The target was an IPExxxVDY family protein from Streptococcus, possibly just one domain of it. The binding site spanned several strands and adjoining loops, mixing nonpolar side chains such as F35, Y60 and I78 with acidic ones such as E5, E91 and E126.

Target sequence: MLGIELRIAINELVVIDRLLKLLDTSHQIDHSHFFYRNVDMDYSETINWKEYFSTPATGYLHLKRIFLGEYIEDAIIIISGNEDKVDFIIEFQAESLTNKEIKNIKNFILESDMSISDKDIEVFYEEY

Starting nanobody: QVQLQESGGGLVQAGGSLRLSCAASGYSIITYSMGWYRQAPGKEREFVAAIRVTGRTYYADSVKGRFTISRDNAKNTVYLQMNSLKPEDTAVYYCAAGLGMRSNFDYWGQGTQVTVSS

Predicted structure:
């Protein structure tokens, strides 16, 4: 499992919606869970992220595919945080990536959004 | 703030089984990734198991195949089923909760002692 964590600036939560567009998630959602005050809701483009993260909250999307410089099948996006910090996490099944492949992924994100810098992006590899 | 309380520790013979519970209050555990860590005397705290909000689980190599993490959202409780216990499993076991990345566990219980005798 390869993961990419993006730290989202609390004063720039509209970046969440921009990232979802960048990754070409429209019409790719298999199912979603957005937990808010003990209610499990489906993803909606009308979510007010400031209100959503006014208390600790987590939502996730199961996607048939995403675009991350190339198409990746069976990805999960997790959006988690509170009033102090919000993370946008992309996870998918992959073998270990080369440093060049990691750099290409980071550049895809960095070139598309002015609110995210290299220090806000962490690539990690999870083993079971 | 979510508050965590572990229970179910005790003394058990090698080869035995034990089930730890972690009761949460304040917020629903469905919001958090939940995990178990342990610390033996004189050693650093080490990862044991975790369950993500998505339901995906992962384990330290030393416990894989013997331990099972699970959650009961209706009871707001996380469990660690420990089978085939060994003396080297002796430690204080801590429940943890975090938002976001797996390495960002922000909330911790007080711990429960597990002692495995030979």
């Amino acid at each position: 499992m390869l993961g990419i964590e993006l730290r989202i600036a609390i004063n720039e939560l509209v970046v969440i919606d921009r990232l979802l567009k960048l990754l070409d998630t429209s019409h790719q959602i298999d199912h979603s869970h957005f937990f808010y005050r003990n209610v499990d809701m489906d993803y909606s483009e009308t979510i007010n992220w400031k209100e959503y993260f006014s208390t600790p909250a987590t939502g996730y999307l199961h996607l048939k595919r995403i675009f991350l410089g190339e198409y990746i099948e069976d990805a999960i996006i997790i959006i988690s945080g509170n009033e102090d910090k919000v993370d946008f996490i992309i996870e998918f099944q992959a073998e270990s990536l080369t440093n060049k492949e990691i750099k290409n992924i980071k550049n895809f994100i960095l070139e598309s959004d002015m609110s995210i810098s290299d220090k806000d992006i962490e690539v990690f590899y999870e083993e079971y | 703030q979510v508050q965590l309380q572990e229970s179910g520790g005790g003394l058990v013979q090698a080869g035995g089984s034990l089930r730890l519970s972690c009761a949460a209050s304040g917020y629903s555990i469905i919001t958090y990734s939940m995990g178990w860590y342990r610390q033996a005397p004189g050693k650093e705290r080490e990862f044991v198991a975790a369950i993500r909000v998505t339901g995906r689980t992962y384990y330290a190599d030393s416990v894989k195949g013997r331990f099972t993490i699970s959650r009961d959202n209706a009871k707001n409780t996380v469990y660690l089923q420990m089978n085939s216990l060994k003396p080297e499993d002796t430690a204080v076991y801590y429940c943890a909760a975090g938002l976001g990345m797996r390495s960002n566990f922000d909330y911790w219980g007080q711990g429960t002692q597990v002692t495995v005798s030979s």

Residues are numbered sequentially along each chain, not by an antibody scheme. All structures and binding effects here were predicted by a model, and none should be taken as an experimental result. Each mutant was made from, and compared with, the best design up to that point, called the parent sequence. Edits always refer to the nanobody.

## Mutant 1: T31S/M101N

Given T31S/M101N, the model expected improved binding. In CDR1, S31 kept the backbone hydrogen bond to target T58 and added a bond to that residue's backbone, while giving up target P56. In CDR3, M101 had lain against target E5 and F124, whereas the shorter N101 met target I78. Nanobody R102 now reached E5, perhaps using the vacated room. Neither edit could be credited alone, and both entered the parent sequence.

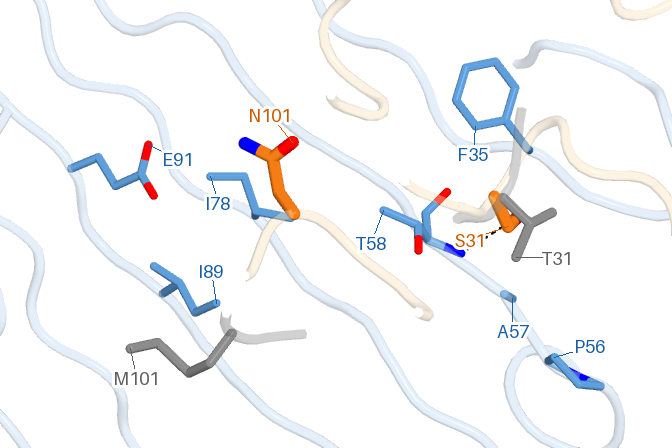
T31S/M101N near target T58 and I78, with old side chains in gray, new ones in orange and target residues in blue. Throughout, dashed lines are the polar contacts of just the one model drawn; the text goes by what most predictions agree on, which may be fewer bonds.

## Mutant 2: S31F/S103K

Against the target, S31F/S103K made for a far worse predicted binder. F31 reached target F35 but lacked the hydroxyl that had bonded to the T58 backbone. In CDR3, S103 had rested on target Y128, while K103 only grazed target E122. Either small residue may have fitted better than its bulky replacement. The parent sequence stayed.

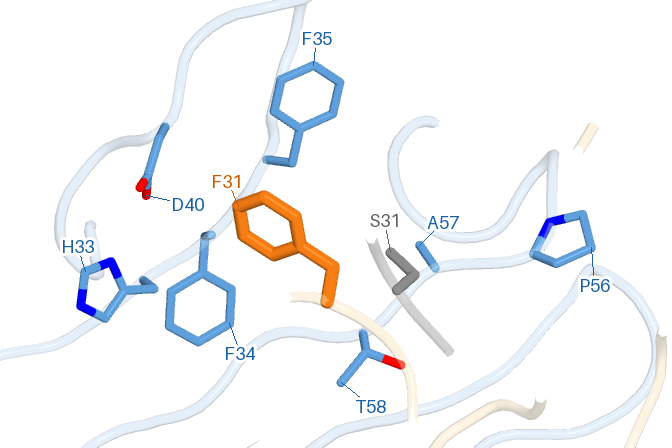
S31F near target F35, A57 and T58.

## Mutant 3: R102Q/F105Y

Per the model, R102Q/F105Y probably impaired recognition of the target severely. In CDR3, R102 had formed salt bridges with target E5 and E122 and lain along I89 and F124. The shorter, neutral Q102 held none of these. F105 had leaned on target Y128, which Y105 hardly reached. Lost charge pairing was a plausible cause, though not isolated here, and both edits were dropped.

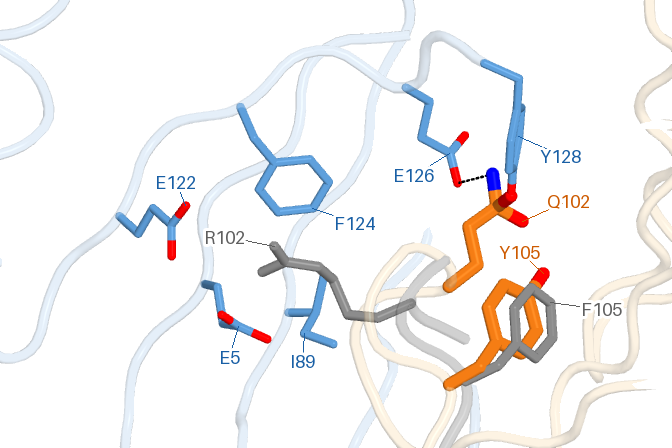
R102Q/F105Y with target E5, E122, F124 and Y128.

## Mutant 4: N104R

For N104R, the model expected binding to hold about level. Neither side chain at this CDR3 position kept a stable contact with the target, so the added charge apparently found no partner. The parent sequence was retained.

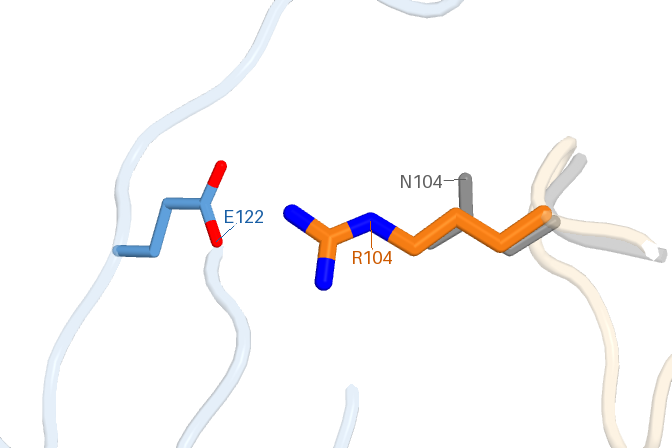
N104R with target E122.

## Mutant 5: T54G

Given T54G, the model expected greatly diminished binding. In CDR2, T54 had sat against target Y60, but glycine only brushed that region. The whole nanobody shifted, and CDR1 lost its contacts with target F35, P56 and A57. The threonine side chain thus seemed to help seat the binder, and it was kept.

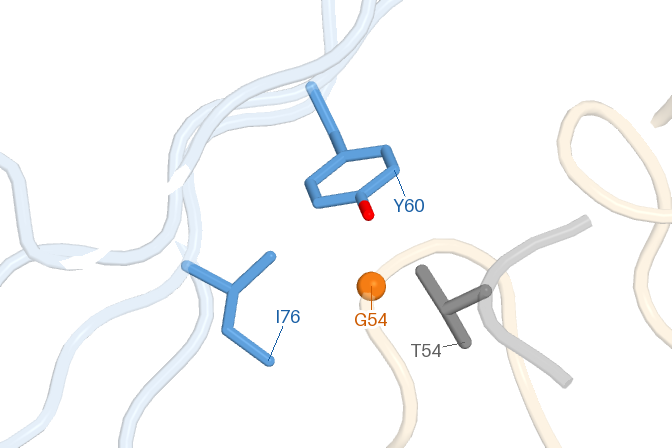
T54G beside target Y60 and I76.

## Mutant 6: S33R/G100P/R102L

Against the target, S33R/G100P/R102L made for a worse predicted binder. Position 33 in CDR1 had no lasting contact before or after. P100 lay against target T58, I78 and S80, but proline has no backbone NH, and the glycine's hydrogen bond to T58 vanished. L102 touched target E122 and F124 without arginine's salt bridges. Nonpolar contact apparently did not repay the polar losses, and the mutant was set aside.

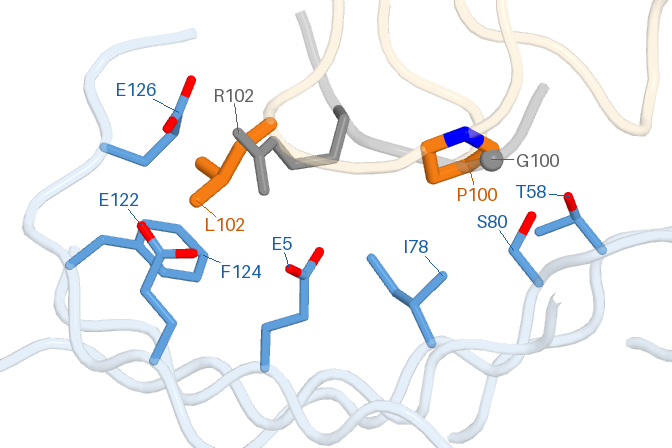
G100P and R102L near target T58, S80, E122 and F124, with the old binder laid onto the new pose.

## Mutant 7: S31G

Per the model, S31G probably impaired recognition of the target. Glycine preserved the backbone hydrogen bond to target T58 but lost serine's side-chain bond and its fit against A57 and T58. This lone edit suggested that the serine side chain contributed more than smallness. S31 stayed.

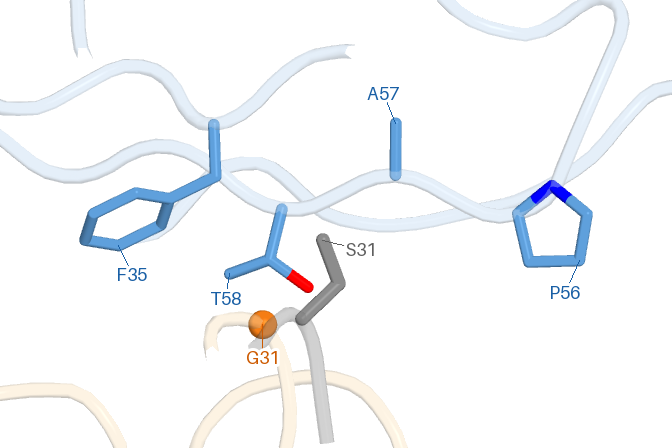
S31G beside target A57 and T58.

## Mutant 8: S28G/S31W/R102H

For S28G/S31W/R102H, the model expected binding to fall steeply. In the parent sequence, S28 in CDR1 had hydrogen-bonded to target N38, S31 to T58, and R102 had paired with E5 and E122. The mutant could not be placed reliably, so its contacts could not explain the result. None of the edits was kept.

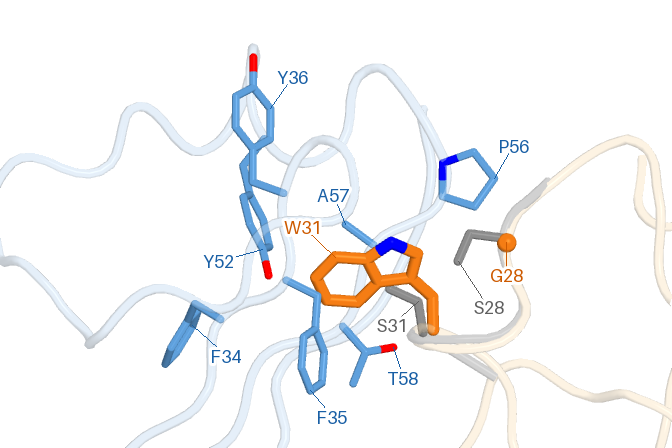
S31W and S28G near target F35, Y36 and T58, with the mutant laid onto the earlier design's pose.

## Mutant 9: R56L/L99T

Given R56L/L99T, the model expected sharply diminished binding. R56 in CDR2 had formed a salt bridge with target E126, and L99 in CDR3 had nestled against target P56, G81 and N82. Leucine cannot pair charges, and threonine offers less nonpolar surface, but without a trustworthy pose neither loss could be blamed. The parent sequence stood.

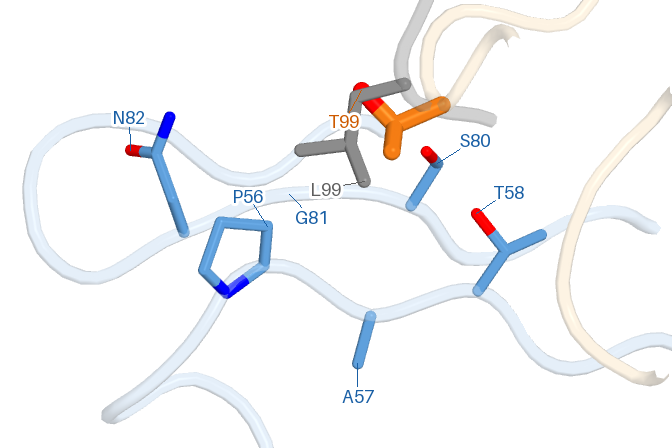
L99T near target P56, G81 and N82.

## Mutant 10: Y27A/S31G

Against the target, Y27A/S31G made for a worse predicted binder. In CDR1, the Y27 ring had covered target P56, which alanine did not reach. G31 again kept only the backbone bond to target T58. Since S31G alone had also scored as a setback, the cost of Y27A remained unclear. Both were discarded.

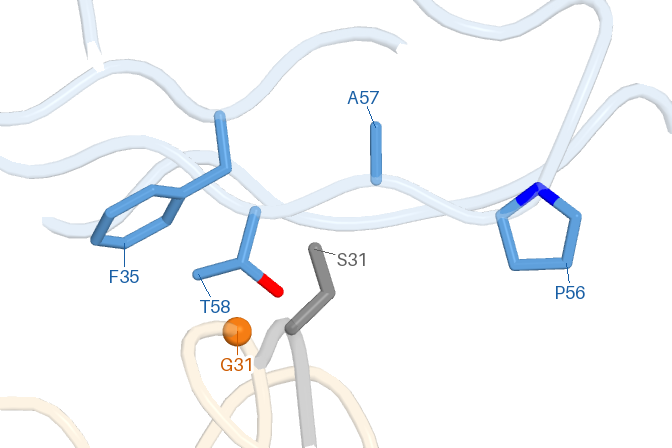
S31G near target P56, A57 and T58.

## Mutant 11: R56S/Y58V/N104R

Per the model, R56S/Y58V/N104R probably enhanced recognition of the target. In CDR2, S56 gave up the salt bridge to target E126, and V58 lost tyrosine's hydrogen bond to E126 while staying against target Y128. R104 now formed salt bridges with target E5 and D87. Because N104R alone had changed little, the gain presumably needed the CDR2 edits. The R56 salt bridge also appeared dispensable, which cast suspicion on L99T in mutant 9. All three edits joined the parent sequence.

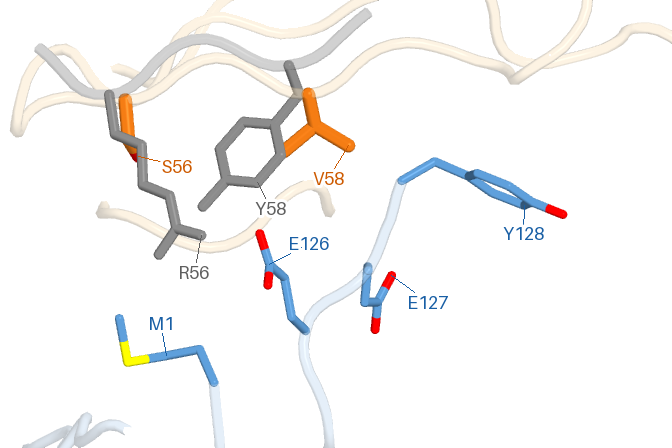
Y58V and R56S near target E126 and Y128.

## Mutant 12: G98T

For G98T, the model expected binding to rise. Neither residue at this CDR3 position engaged the target steadily. However, nanobody S103 gained hydrogen bonds to target E126 and the E127 backbone, and nanobody A50 regained contact with target Y128. Threonine restricts the backbone more than glycine, so it may have steadied the loop in a useful shape. G98T was carried forward.

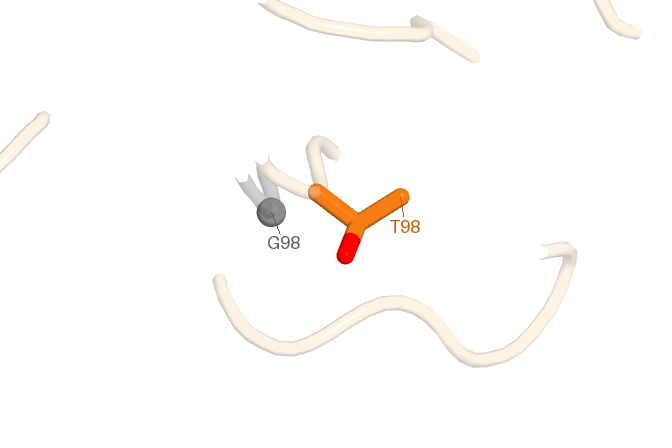
G98T, with no target residue close enough to be drawn.

## Mutant 13: T54Y

Given T54Y, the model expected diminished binding. Tyrosine kept the contact with target Y60, extended to I76 and I78, and hydrogen-bonded to E91. Meanwhile, nanobody R102 lost target F124 and its salt bridge to E126, which nanobody R52 took up, and S103 lost its backbone bond to E126. The larger ring may have gained local contact at the expense of CDR3. T54 remained.

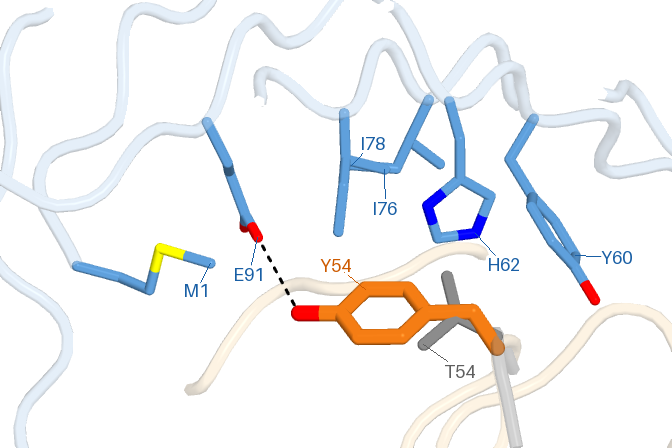
T54Y among target Y60, I76, I78 and E91.

## Mutant 14: S31T/G100L

Against the target, S31T/G100L made for a far worse predicted binder. S31 had bonded to target T58, and the G100 backbone to T58 and S80, but no dependable pose emerged for the mutant. The starting design had accommodated T31, so crowding by L100 was the likelier, though unproven, explanation. Neither edit was adopted.

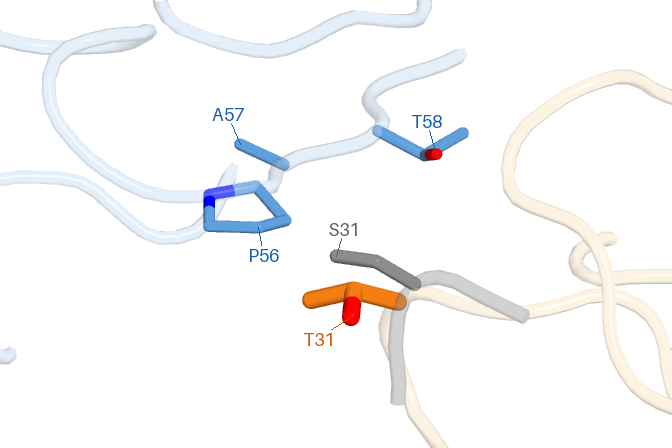
S31T beside target P56, A57 and T58.

## Mutant 15: R102H

Per the model, R102H probably impaired recognition of the target. Arginine had bridged to target E5, E122 and E126 while lying along I89 and F124. Histidine, shorter and mostly uncharged, only skimmed target Y128. This isolated edit supported a need for both reach and positive charge, and R102 was kept.

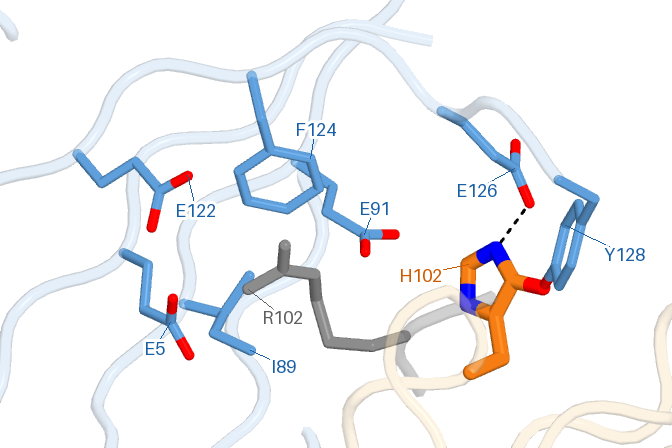
R102H with target E5, E122, F124, E126 and Y128.

## The final design

The best design was mutant 12, carrying T31S/R56S/Y58V/G98T/M101N/N104R. It was predicted to bind far better than the start, with a confidently modelled interface.

Final sequence: QVQLQESGGGLVQAGGSLRLSCAASGYSIISYSMGWYRQAPGKEREFVAAIRVTGSTVYADSVKGRFTISRDNAKNTVYLQMNSLKPEDTAVYYCAATLGNRSRFDYWGQGTQVTVSS

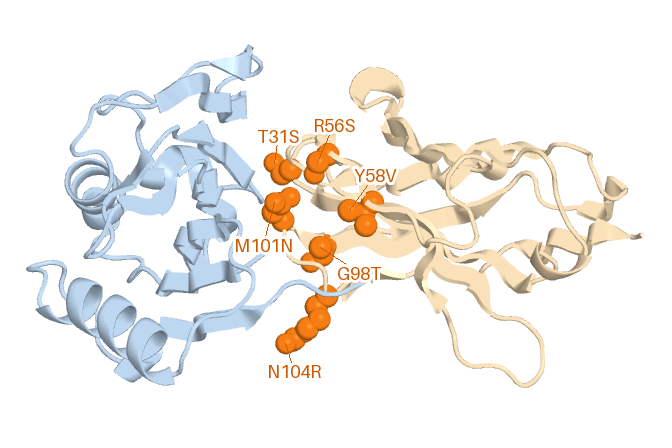
The final complex, with the target in pale blue, the nanobody in pale orange and side chains that differ from the start as orange spheres.

## What the target wanted

The predictions favored a long, positive side chain at nanobody position 102, reaching target E5, E122 and E126. Nanobody R52 and N101 complemented target E91. Around target T58 and S80, they favored small residues that hydrogen-bond at close range: serine at nanobody 31 and glycine at 100. Threonine suited position 54, against target Y60, and position 98, where it seemed to act through loop shape.

Nonpolar contacts completed the modelled interface, though their individual worth was not isolated. Nanobody Y27 and L99 covered target P56, I30 met target F35, and F47, A50, V58 and F105 gathered around target Y128, with S103 bonding alongside. R104 held no steady contact in the final model, so its role stayed uncertain.

The predictions argued against glycine at nanobody 31 or 54, tyrosine at 54, and shorter, neutral residues at 102. Bulky residues at 31 and replacements for G100 also fared poorly, though only in combination with other edits. Extra local contact was not favored where it came at the cost of the CDR3 salt bridges and hydrogen bonds.